# Designing a minibinder against a Tim44-like domain

A glycine, followed directly by another, interrupts the side chains of this target's first helix and leaves a low patch of exposed backbone. The target is a Tim44-like domain-containing protein from Candidatus Viridilinea halotolerans, possibly just one domain of it.

Target sequence: MSTLDLLLELGGKLADLTNTLTKRRPSKAEEQQLVQVSSQYKELLNQYVILQNIIQVYNASLGNSDMRAIYNVCTHEFYNRAAEYIRNMANHQVIKMDLKHIQFISLNLTRNTKEVIRFSNVEANIETQAEVYAHEKWILFYSNGAQEPSYAINKYILIWSEGGWKLANSQVFQRIS

Starting 63-residue minibinder: MKKLLFAFIILENGKYYAVVGDLNNLSSATEKEIKSREELIKALKEAKKIYKELKKAAKEEEQ

Modelled complex:
């Protein structure tokens, strides 16, 4: 079940309560149902905030070649690819990159039937992968003093691993300039 | 980019809050205290409208 499916389920529950609540004051039971739906929404949005923060930390660390910070937010495999990317940029005389603007375009959480999160000790489909698209505007600084803007839509894959979200892949989805 | 709006109501510490956001731009999400029953009804009706639009958008993606 995708994150959009979960949002629709929660939205449907709220819509059902809306039909009753517009006619009269909520009962104590109806207030508790509203609290429950609200809590589930809040938890889902907190996951979205966490995912966006990981991407922001990654991009800031990448731009400054901060491999320790990159290690903390990436899978082992992707950390090695990020290190290789930084070495390749240095070989092309890029000494720094500044992220000037990021706008998250879309974020989708999906469940992986092969993964089980042990938070509730429930064996079921859970959100174990996230796919995130963002518009990013960078400035690349070259050793000869040149500066080059770079604007692209980037795609990120995050996975739930070892008790937390980790960045597993980053790629250019569409080059704008 | 197309907006994918969501909306819901929070009840915390005896106070109601209306939340409206865009799944494609979560930093723009807003939270506003609901101070009357009239505001609660308006927020619930808006949330239901937003839910219907999200449901329609979801069906179009499944095609």
């Amino acid at each position: 079940m995708s994150t959009l499916d979960l949002l629709l389920e929660l939205g449907g529950k709220l819509a059902d309560l809306t039909n009753t609540l517009t006619k009269r004051r909520p009962s104590k039971a109806e207030e508790q149902q509203l609290v429950q739906v609200s809590s589930q929404y809040k938890e889902l949005l907190n996951q979205y905030v966490i995912l966006q923060n990981i991407i922001q930390v990654y991009n800031a660390s990448l731009g400054n070649s901060d491999m320790r910070a990159i290690y903390n937010v990436c899978t082992h495999e992707f950390y090695n690819r990020a290190a290789e990317y930084i070495r390749n940029m240095a070989n092309h005389q890029v000494i720094k990159m500044d992220l000037k603007h990021i706008q998250f375009i879309s974020l989708n959480l999906t469940r992986n039937t092969k993964e089980v999160i042990r938070f509730s000790n429930v064996e079921a489909n859970i959100e174990t992968q996230a796919e995130v698209y963002a518009h990013e505007k960078w400035i690349l600084f070259y050793s000869n003093g040149a500066q080059e803007p770079s604007y692209a839509i980037n795609k990120y894959i995050l996975i739930w691993s070892e008790g937390g979200w980790k960045l597993a892949n980053s790629q250019v989805f569409q080059r704008i300039s | 980019m197309k907006k994918l709006l969501f909306a819901f109501i929070i009840l915390e510490n005896g106070k109601y809050y209306a939340v409206v956001g865009d799944l494609n731009n979560l930093s723009s999400a807003t939270e506003k205290e609901i101070k009357s029953r009239e505001e609660l009804i308006k927020a619930l009706k808006e949330a239901k409208k937003i839910y219907k639009e999200l449901k329609k958008a979801a069906k179009e993606e499944e095609q």

All structures and binding changes here are computed, reflecting how a structure prediction model rates each variant's interface, and none is measured. Each variant carries substitutions in the binder and is compared with the parent sequence, the best design so far.

## The glycine patch and the binder's first strand

Tyr51 to His, in the binder's helix, leaves predicted binding essentially unchanged. Tyrosine lies across target Leu8, Gly11, Gly12 and Ala15, and the smaller histidine keeps all but Ala15. Either flat ring seems able to rest on the glycines, and the parent keeps tyrosine.

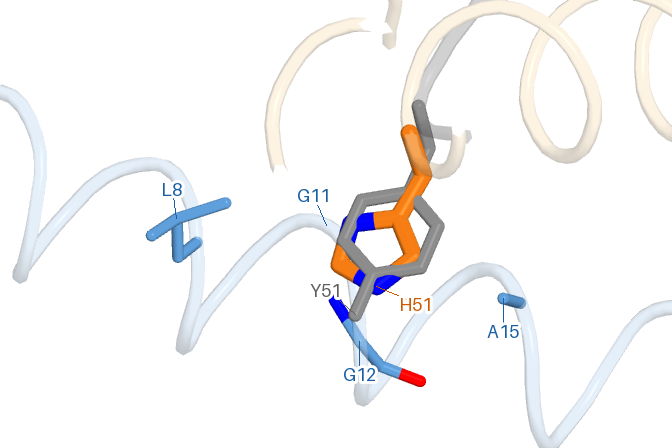
Tyr51 to His beside target Leu8, Gly11, Gly12 and Ala15, with the old side chain gray, the new one orange and the target blue. In every panel, a dashed line is a polar contact in that particular model; the text goes by what most predictions agree on, which may be fewer bonds.

With Phe6 to Met and Phe8 to His, both in the first strand, predicted binding is reduced. Both phenylalanines rest on target Leu45, and Phe8 also meets Tyr41, but the variant cannot be placed reliably. Trading these rings for a flexible chain and a polar ring may weaken a hydrophobic cluster, though their effects cannot be separated.

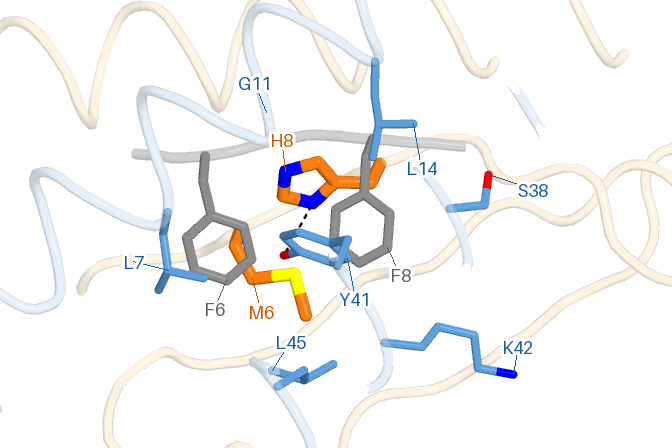
Phe6 to Met and Phe8 to His near target Leu14, Tyr41, Lys42 and Leu45.

## Along the binder's helix

Leu44 to Gln, midway along the helix, ranks about level with the parent. Leucine touches target Thr18 and Leu21, whereas glutamine hydrogen-bonds to Thr18 and the Ala15 backbone and lies against Asn19 and Thr22. The binder shifts, gaining packing along its first strand but losing hydrogen bonds to target Glu31 and Arg24. Gains and losses may cancel, and leucine stays.

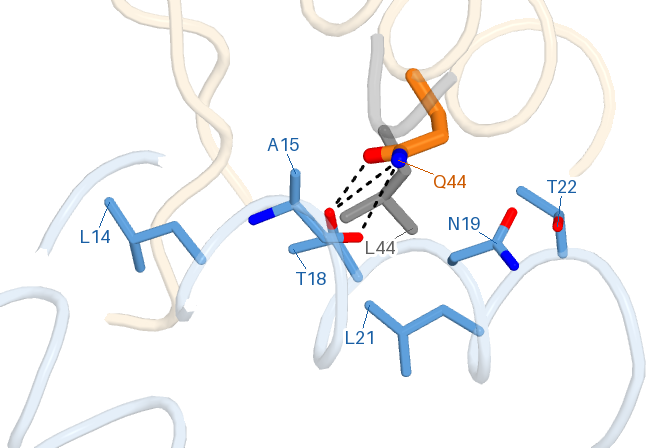
Leu44 to Gln among target Ala15, Thr18, Asn19, Leu21 and Thr22.

The predicted effect of Arg37 to Asp, earlier in the helix, is negative. Arginine hydrogen-bonds to the backbone of target Leu21 and Arg24, while the aspartate variant has no dependable pose. A short acid cannot donate those bonds and probably suits the end of a target helix poorly, since backbone oxygens are exposed there.

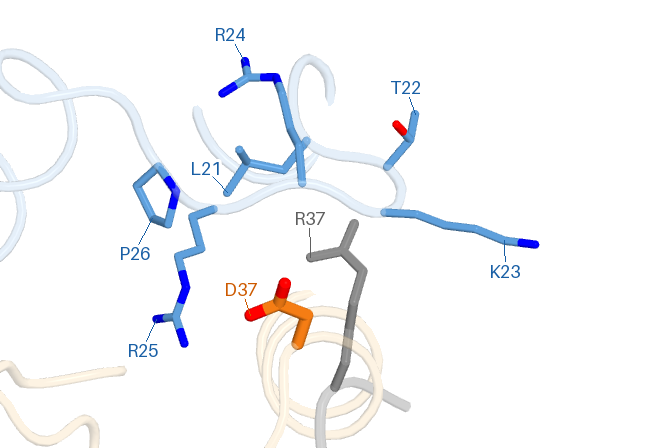
Arg37 to Asp beside the target stretch from Leu21 to Pro26.

Asn25 to Lys in the loop, with Lys48 to Glu and Leu54 to Ile in the helix, ranks far worse. In the parent, Asn25 grazes target Gln103 and Phe104, Lys48 rests on Ala15 and Thr18 and hydrogen-bonds to Asn19, and Leu54 meets Leu4 and Leu8. The variant's placement is uncertain. Charge reversal at 48 or altered branching at 54 could contribute, but neither is tested alone.

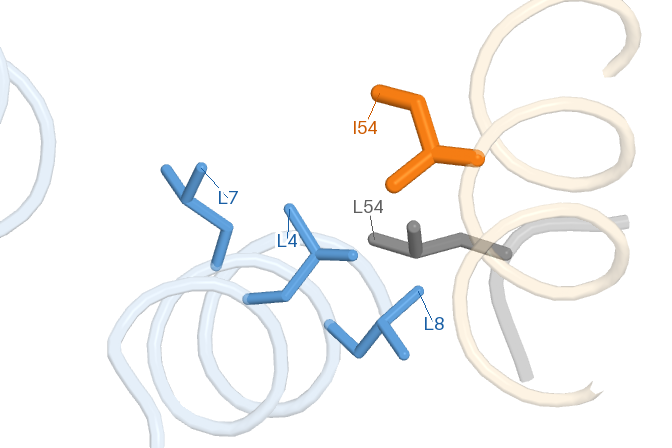
Leu54 to Ile near target Leu4, Leu7 and Leu8.

## The binder's loop and neighboring strand

Ile10 to Phe and Leu11 to Gln in the first strand, with Asn24 to Leu in the loop, improve predicted binding greatly. Ile10 only brushes target Ser38, but phenylalanine lies against Lys42. Gln11 largely gives up leucine's packing on target Glu31 and Val35. Leu24 settles onto target Phe104, Ile105 and Ser106, which asparagine scarcely reaches.

Elsewhere, binder Leu23 gains a backbone hydrogen bond to target Gln52, and binder Glu12 loses its salt bridge to Lys42. Extra hydrophobic burial is a plausible explanation, though no single substitution can take the credit. All three enter the parent sequence.

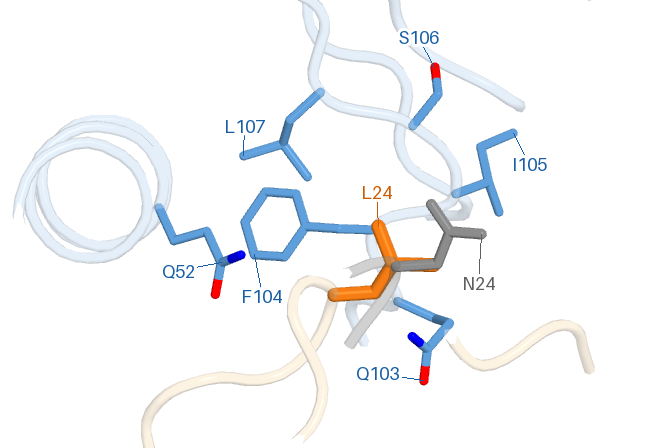
Asn24 to Leu beside target Gln52 and the strand from Gln103 to Leu107.

Leu26 to Pro, in the same loop, reduces predicted binding. Leucine covers target Tyr48 and Val49 and makes a backbone hydrogen bond to Gln52. Proline still touches Val49 and Gln52 but loses Tyr48 and the bond. Its missing backbone NH and shorter reach probably both matter.

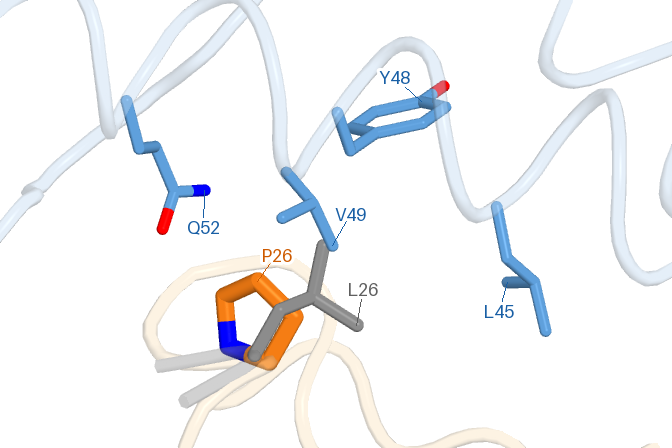
Leu26 to Pro near target Leu45, Tyr48, Val49 and Gln52.

Combining Phe8 to Tyr, Ile9 to Pro and Leu44 to Gln has a strongly negative predicted effect, and no clear pose emerges. In the parent, Phe8 nestles among target Leu14, Ser38, Tyr41, Lys42 and Leu45, Ile9 skims Leu34 and Ser38, and Leu44 meets Thr18 and Thr22. Proline is the natural suspect because it disrupts strand hydrogen bonding, and Gln44 is tolerated in the starting design.

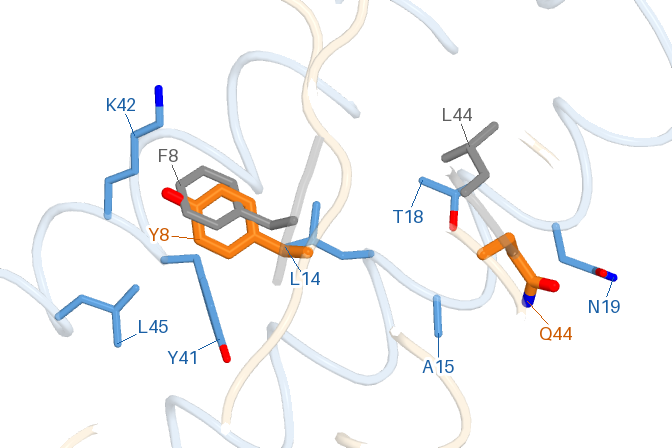
Phe8 to Tyr and Leu44 to Gln with target Leu14, Thr18, Asn19, Tyr41 and Leu45.

Ile9 to Val makes no real difference to predicted binding. Both side chains only skim target Leu34 and Ser38, and both are branched near the backbone in the way strands favor. The lost carbon appears to matter little, and the parent retains isoleucine.

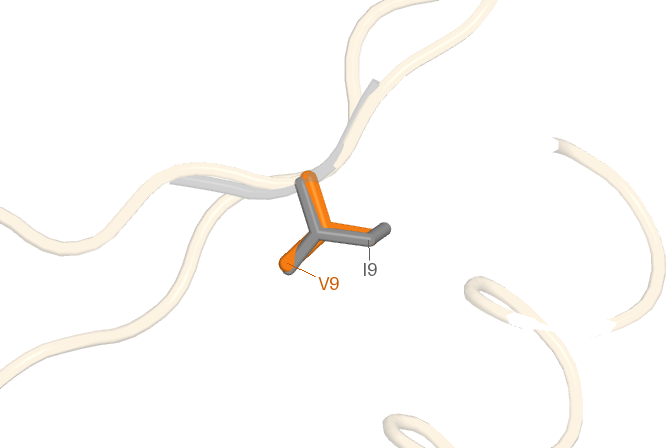
Ile9 to Val, with no target residue near enough to be drawn.

## Rings facing Gly11 and Lys42

Tyr51 to His returns on the current parent, and predicted binding is improved. Here tyrosine packs on target Leu8, Gly11 and Gly12 and hydrogen-bonds to the Leu8 backbone, while histidine keeps only the packing on Leu8 and Gly11. These contacts do not explain the gain. His51 is carried forward, showing that a substitution's effect can depend on the surrounding sequence.

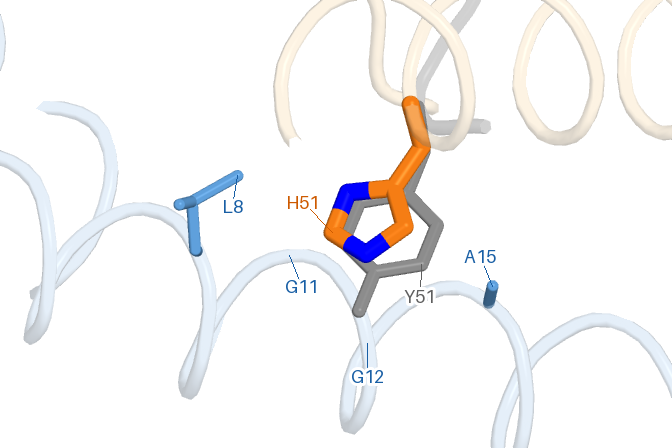
Tyr51 to His against target Leu8, Gly11, Gly12 and Ala15.

Ile9 to Tyr with Phe10 to Glu sharply reduces predicted binding. The parent's Ile9 now touches target Thr18 and its Phe10 lies on Lys42, but the variant finds no convincing position. A bulky ring at 9 may crowd the interface, and glutamate at 10 removes a broad nonpolar surface.

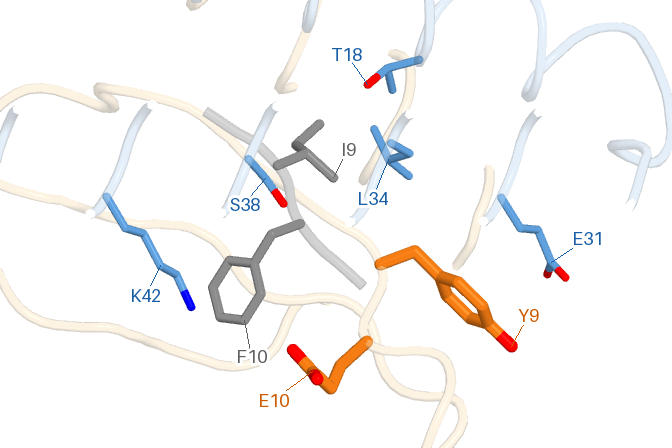
Ile9 to Tyr and Phe10 to Glu, laid onto the parent's pose, near target Thr18, Leu34, Ser38 and Lys42.

Phe8 to Tyr alone has a roughly neutral predicted effect. The ring keeps target Leu14, Tyr41 and Leu45, although both it and binder Phe10 lose touch with Lys42. The site seems to accommodate a hydroxyl without rewarding it, so phenylalanine stays.

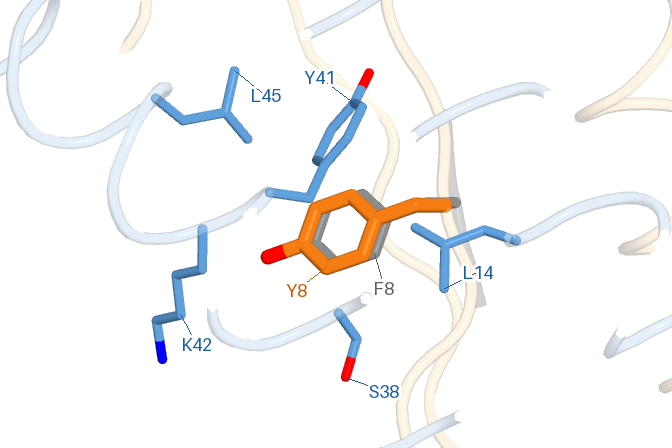
Phe8 to Tyr among target Leu14, Ser38, Tyr41, Lys42 and Leu45.

Phe8 to Tyr together with Phe10 to Glu and, in the second strand, Tyr16 to Leu ranks worse. Tyr8 preserves the parent's contacts, Glu10 forms a salt bridge with target Lys42, and residue 16 moves from target Leu34 to Leu21. Since Tyr8 alone is neutral, the loss probably involves the other substitutions. A new salt bridge is no guarantee of a gain, perhaps because exposed charges are already well served by water.

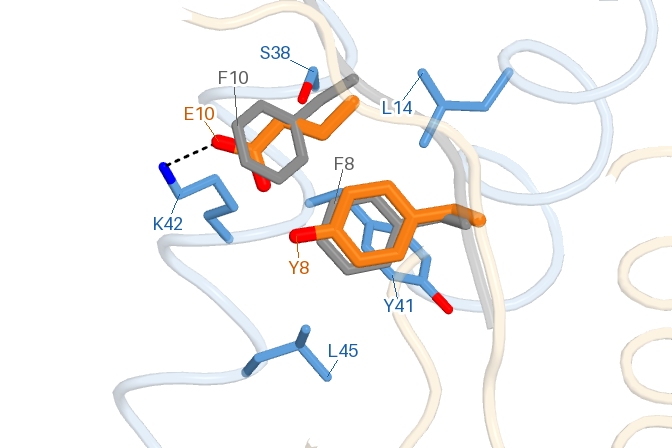
Phe8 to Tyr and Phe10 to Glu near target Tyr41, Lys42 and Leu45.

## The target's strand and first helix

Predicted binding falls steeply with Phe6 to Leu, Leu24 to Glu and Leu54 to Met, and the variant cannot be positioned with confidence. In the parent, these positions cover target Leu45, the strand from Phe104 to Leu107, and Leu4 and Leu8, respectively. Burying a charge against that largely nonpolar strand looks costly, though the other two substitutions may contribute.

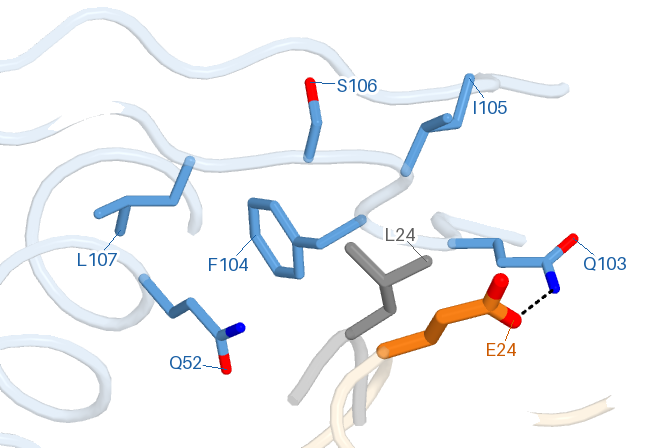
Leu24 to Glu beside target Gln52 and the strand from Gln103 to Leu107.

His51 to Phe ranks worse than the parent. Phenylalanine keeps histidine's contacts with target Leu8 and Gly11 and adds Gly12, so lost packing is not the explanation. Histidine and tyrosine both carry polar atoms, which may suit exposed backbone better than a pure hydrocarbon ring.

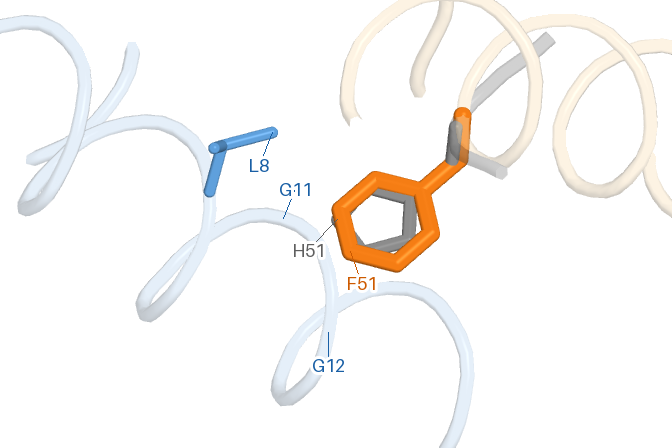
His51 to Phe over target Leu8, Gly11 and Gly12.

Predicted binding is about unchanged by Leu44 to Phe with Lys55 to Met, both in the helix. Phe44 adds target Thr22 to leucine's contacts with Ala15, Thr18 and Asn19, and Met55 touches Leu8 just as lysine does. Binder Lys48 loses its hydrogen bond to Asn19. Extra hydrophobic surface appears to offer little here, and neither substitution is kept.

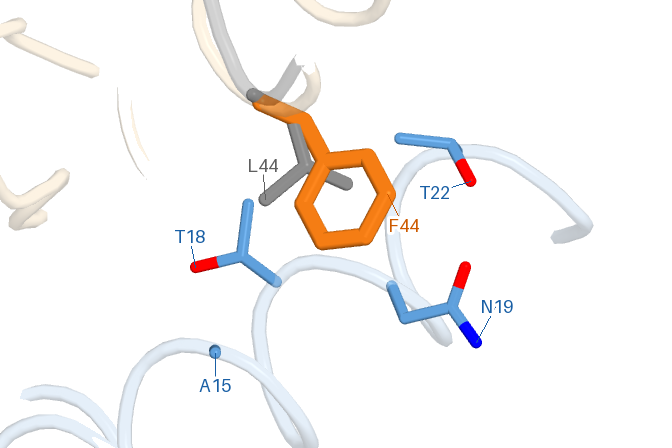
Leu44 to Phe beside target Ala15, Thr18, Asn19 and Thr22.

Met1 to His, at the binder's amino terminus, paired with Leu44 to Gln has a positive predicted effect. Methionine has no consistent partner, whereas histidine packs against and hydrogen-bonds to target Gln103. Gln44 turns leucine's contact with Ala15 into a hydrogen bond to its backbone, keeps Thr18 and Asn19, and adds Thr22, while binder Lys48 again loses its bond to Asn19. Both polar side chains seem well matched, but Gln44 alone is neutral in the starting design, so their shares are uncertain. Both join the parent.

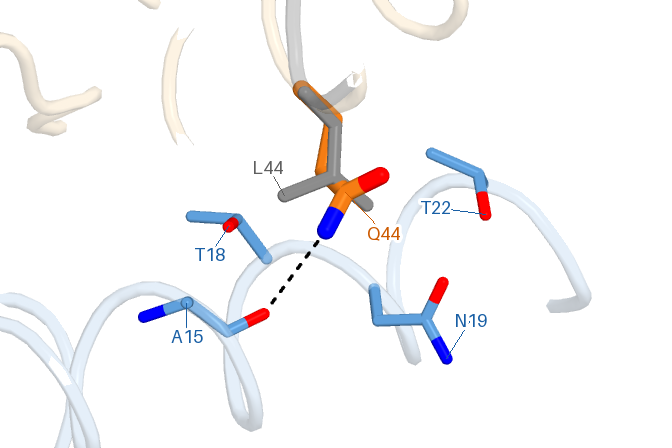
Leu44 to Gln beside target Ala15, Thr18, Asn19 and Thr22.

Ile9 to Pro, Leu23 to Ala and Leu24 to Ile together rank much worse, with no trustworthy pose. The parent's Ile9 touches target Thr18, its Leu23 covers Leu7 and Tyr48, and its Leu24 spans Phe104 to Leu107. Proline may distort the strand, alanine removes most of a packing side chain, and isoleucine changes the loop's fit. Any of these could be responsible.

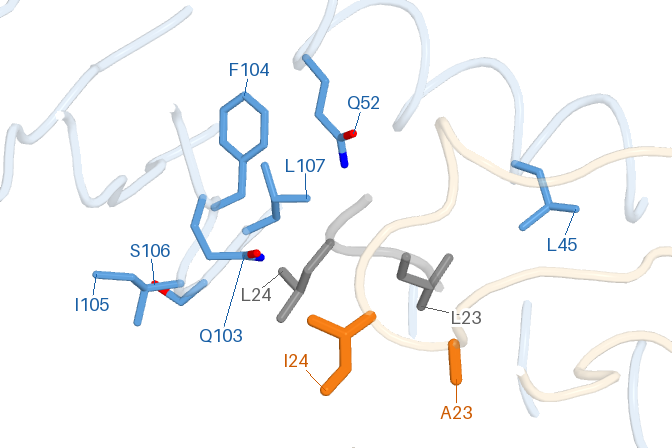
Leu23 to Ala and Leu24 to Ile, laid onto the parent's pose, near target Leu45, Gln52 and Gln103 to Leu107.

## The whole interface

The best design carries His1, Phe10, Gln11, Leu24, Gln44 and His51. It ranks far better than the start, and its interface is predicted with confidence.

Final sequence: HKKLLFAFIFQENGKYYAVVGDLLNLSSATEKEIKSREELIKAQKEAKKIHKELKKAAKEEEQ

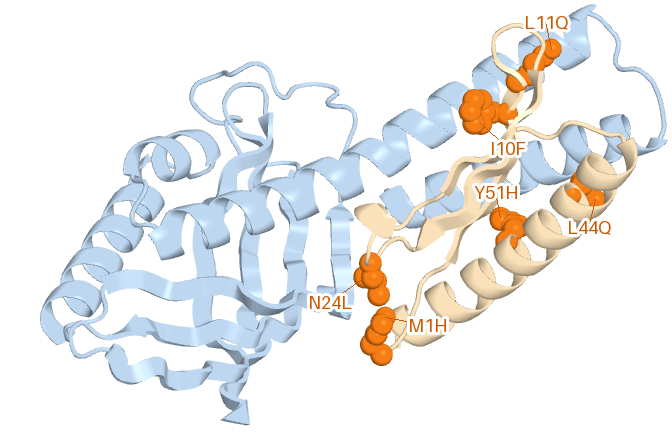
The final complex, with the target pale blue, the binder pale orange and side chains that differ from the start as orange spheres.

The predictions favor a hydrophobic center. Binder Phe6 and an aromatic ring at 8 cover the region around target Leu45, and Phe10 lies along Lys42. The binder's loop supplies Leu23 and Leu26 for target Tyr48, backbone hydrogen bonds to Gln52, and Leu24 for the strand from Phe104 to Leu107. Much of this evidence comes from combined substitutions.

Around that center, the predictions favor polar side chains: histidine at 51 over the target's glycines, arginine at 37 toward the backbone near Thr22, and His1 with Gln44, although 44 also tolerates hydrophobic residues. Position 9 accepts isoleucine or valine. They disfavor Pro26, Asp37 and Phe51, each tested alone, and suggest avoiding proline at 9 and glutamate at 10 or 24, which appear only in combinations that rank worse.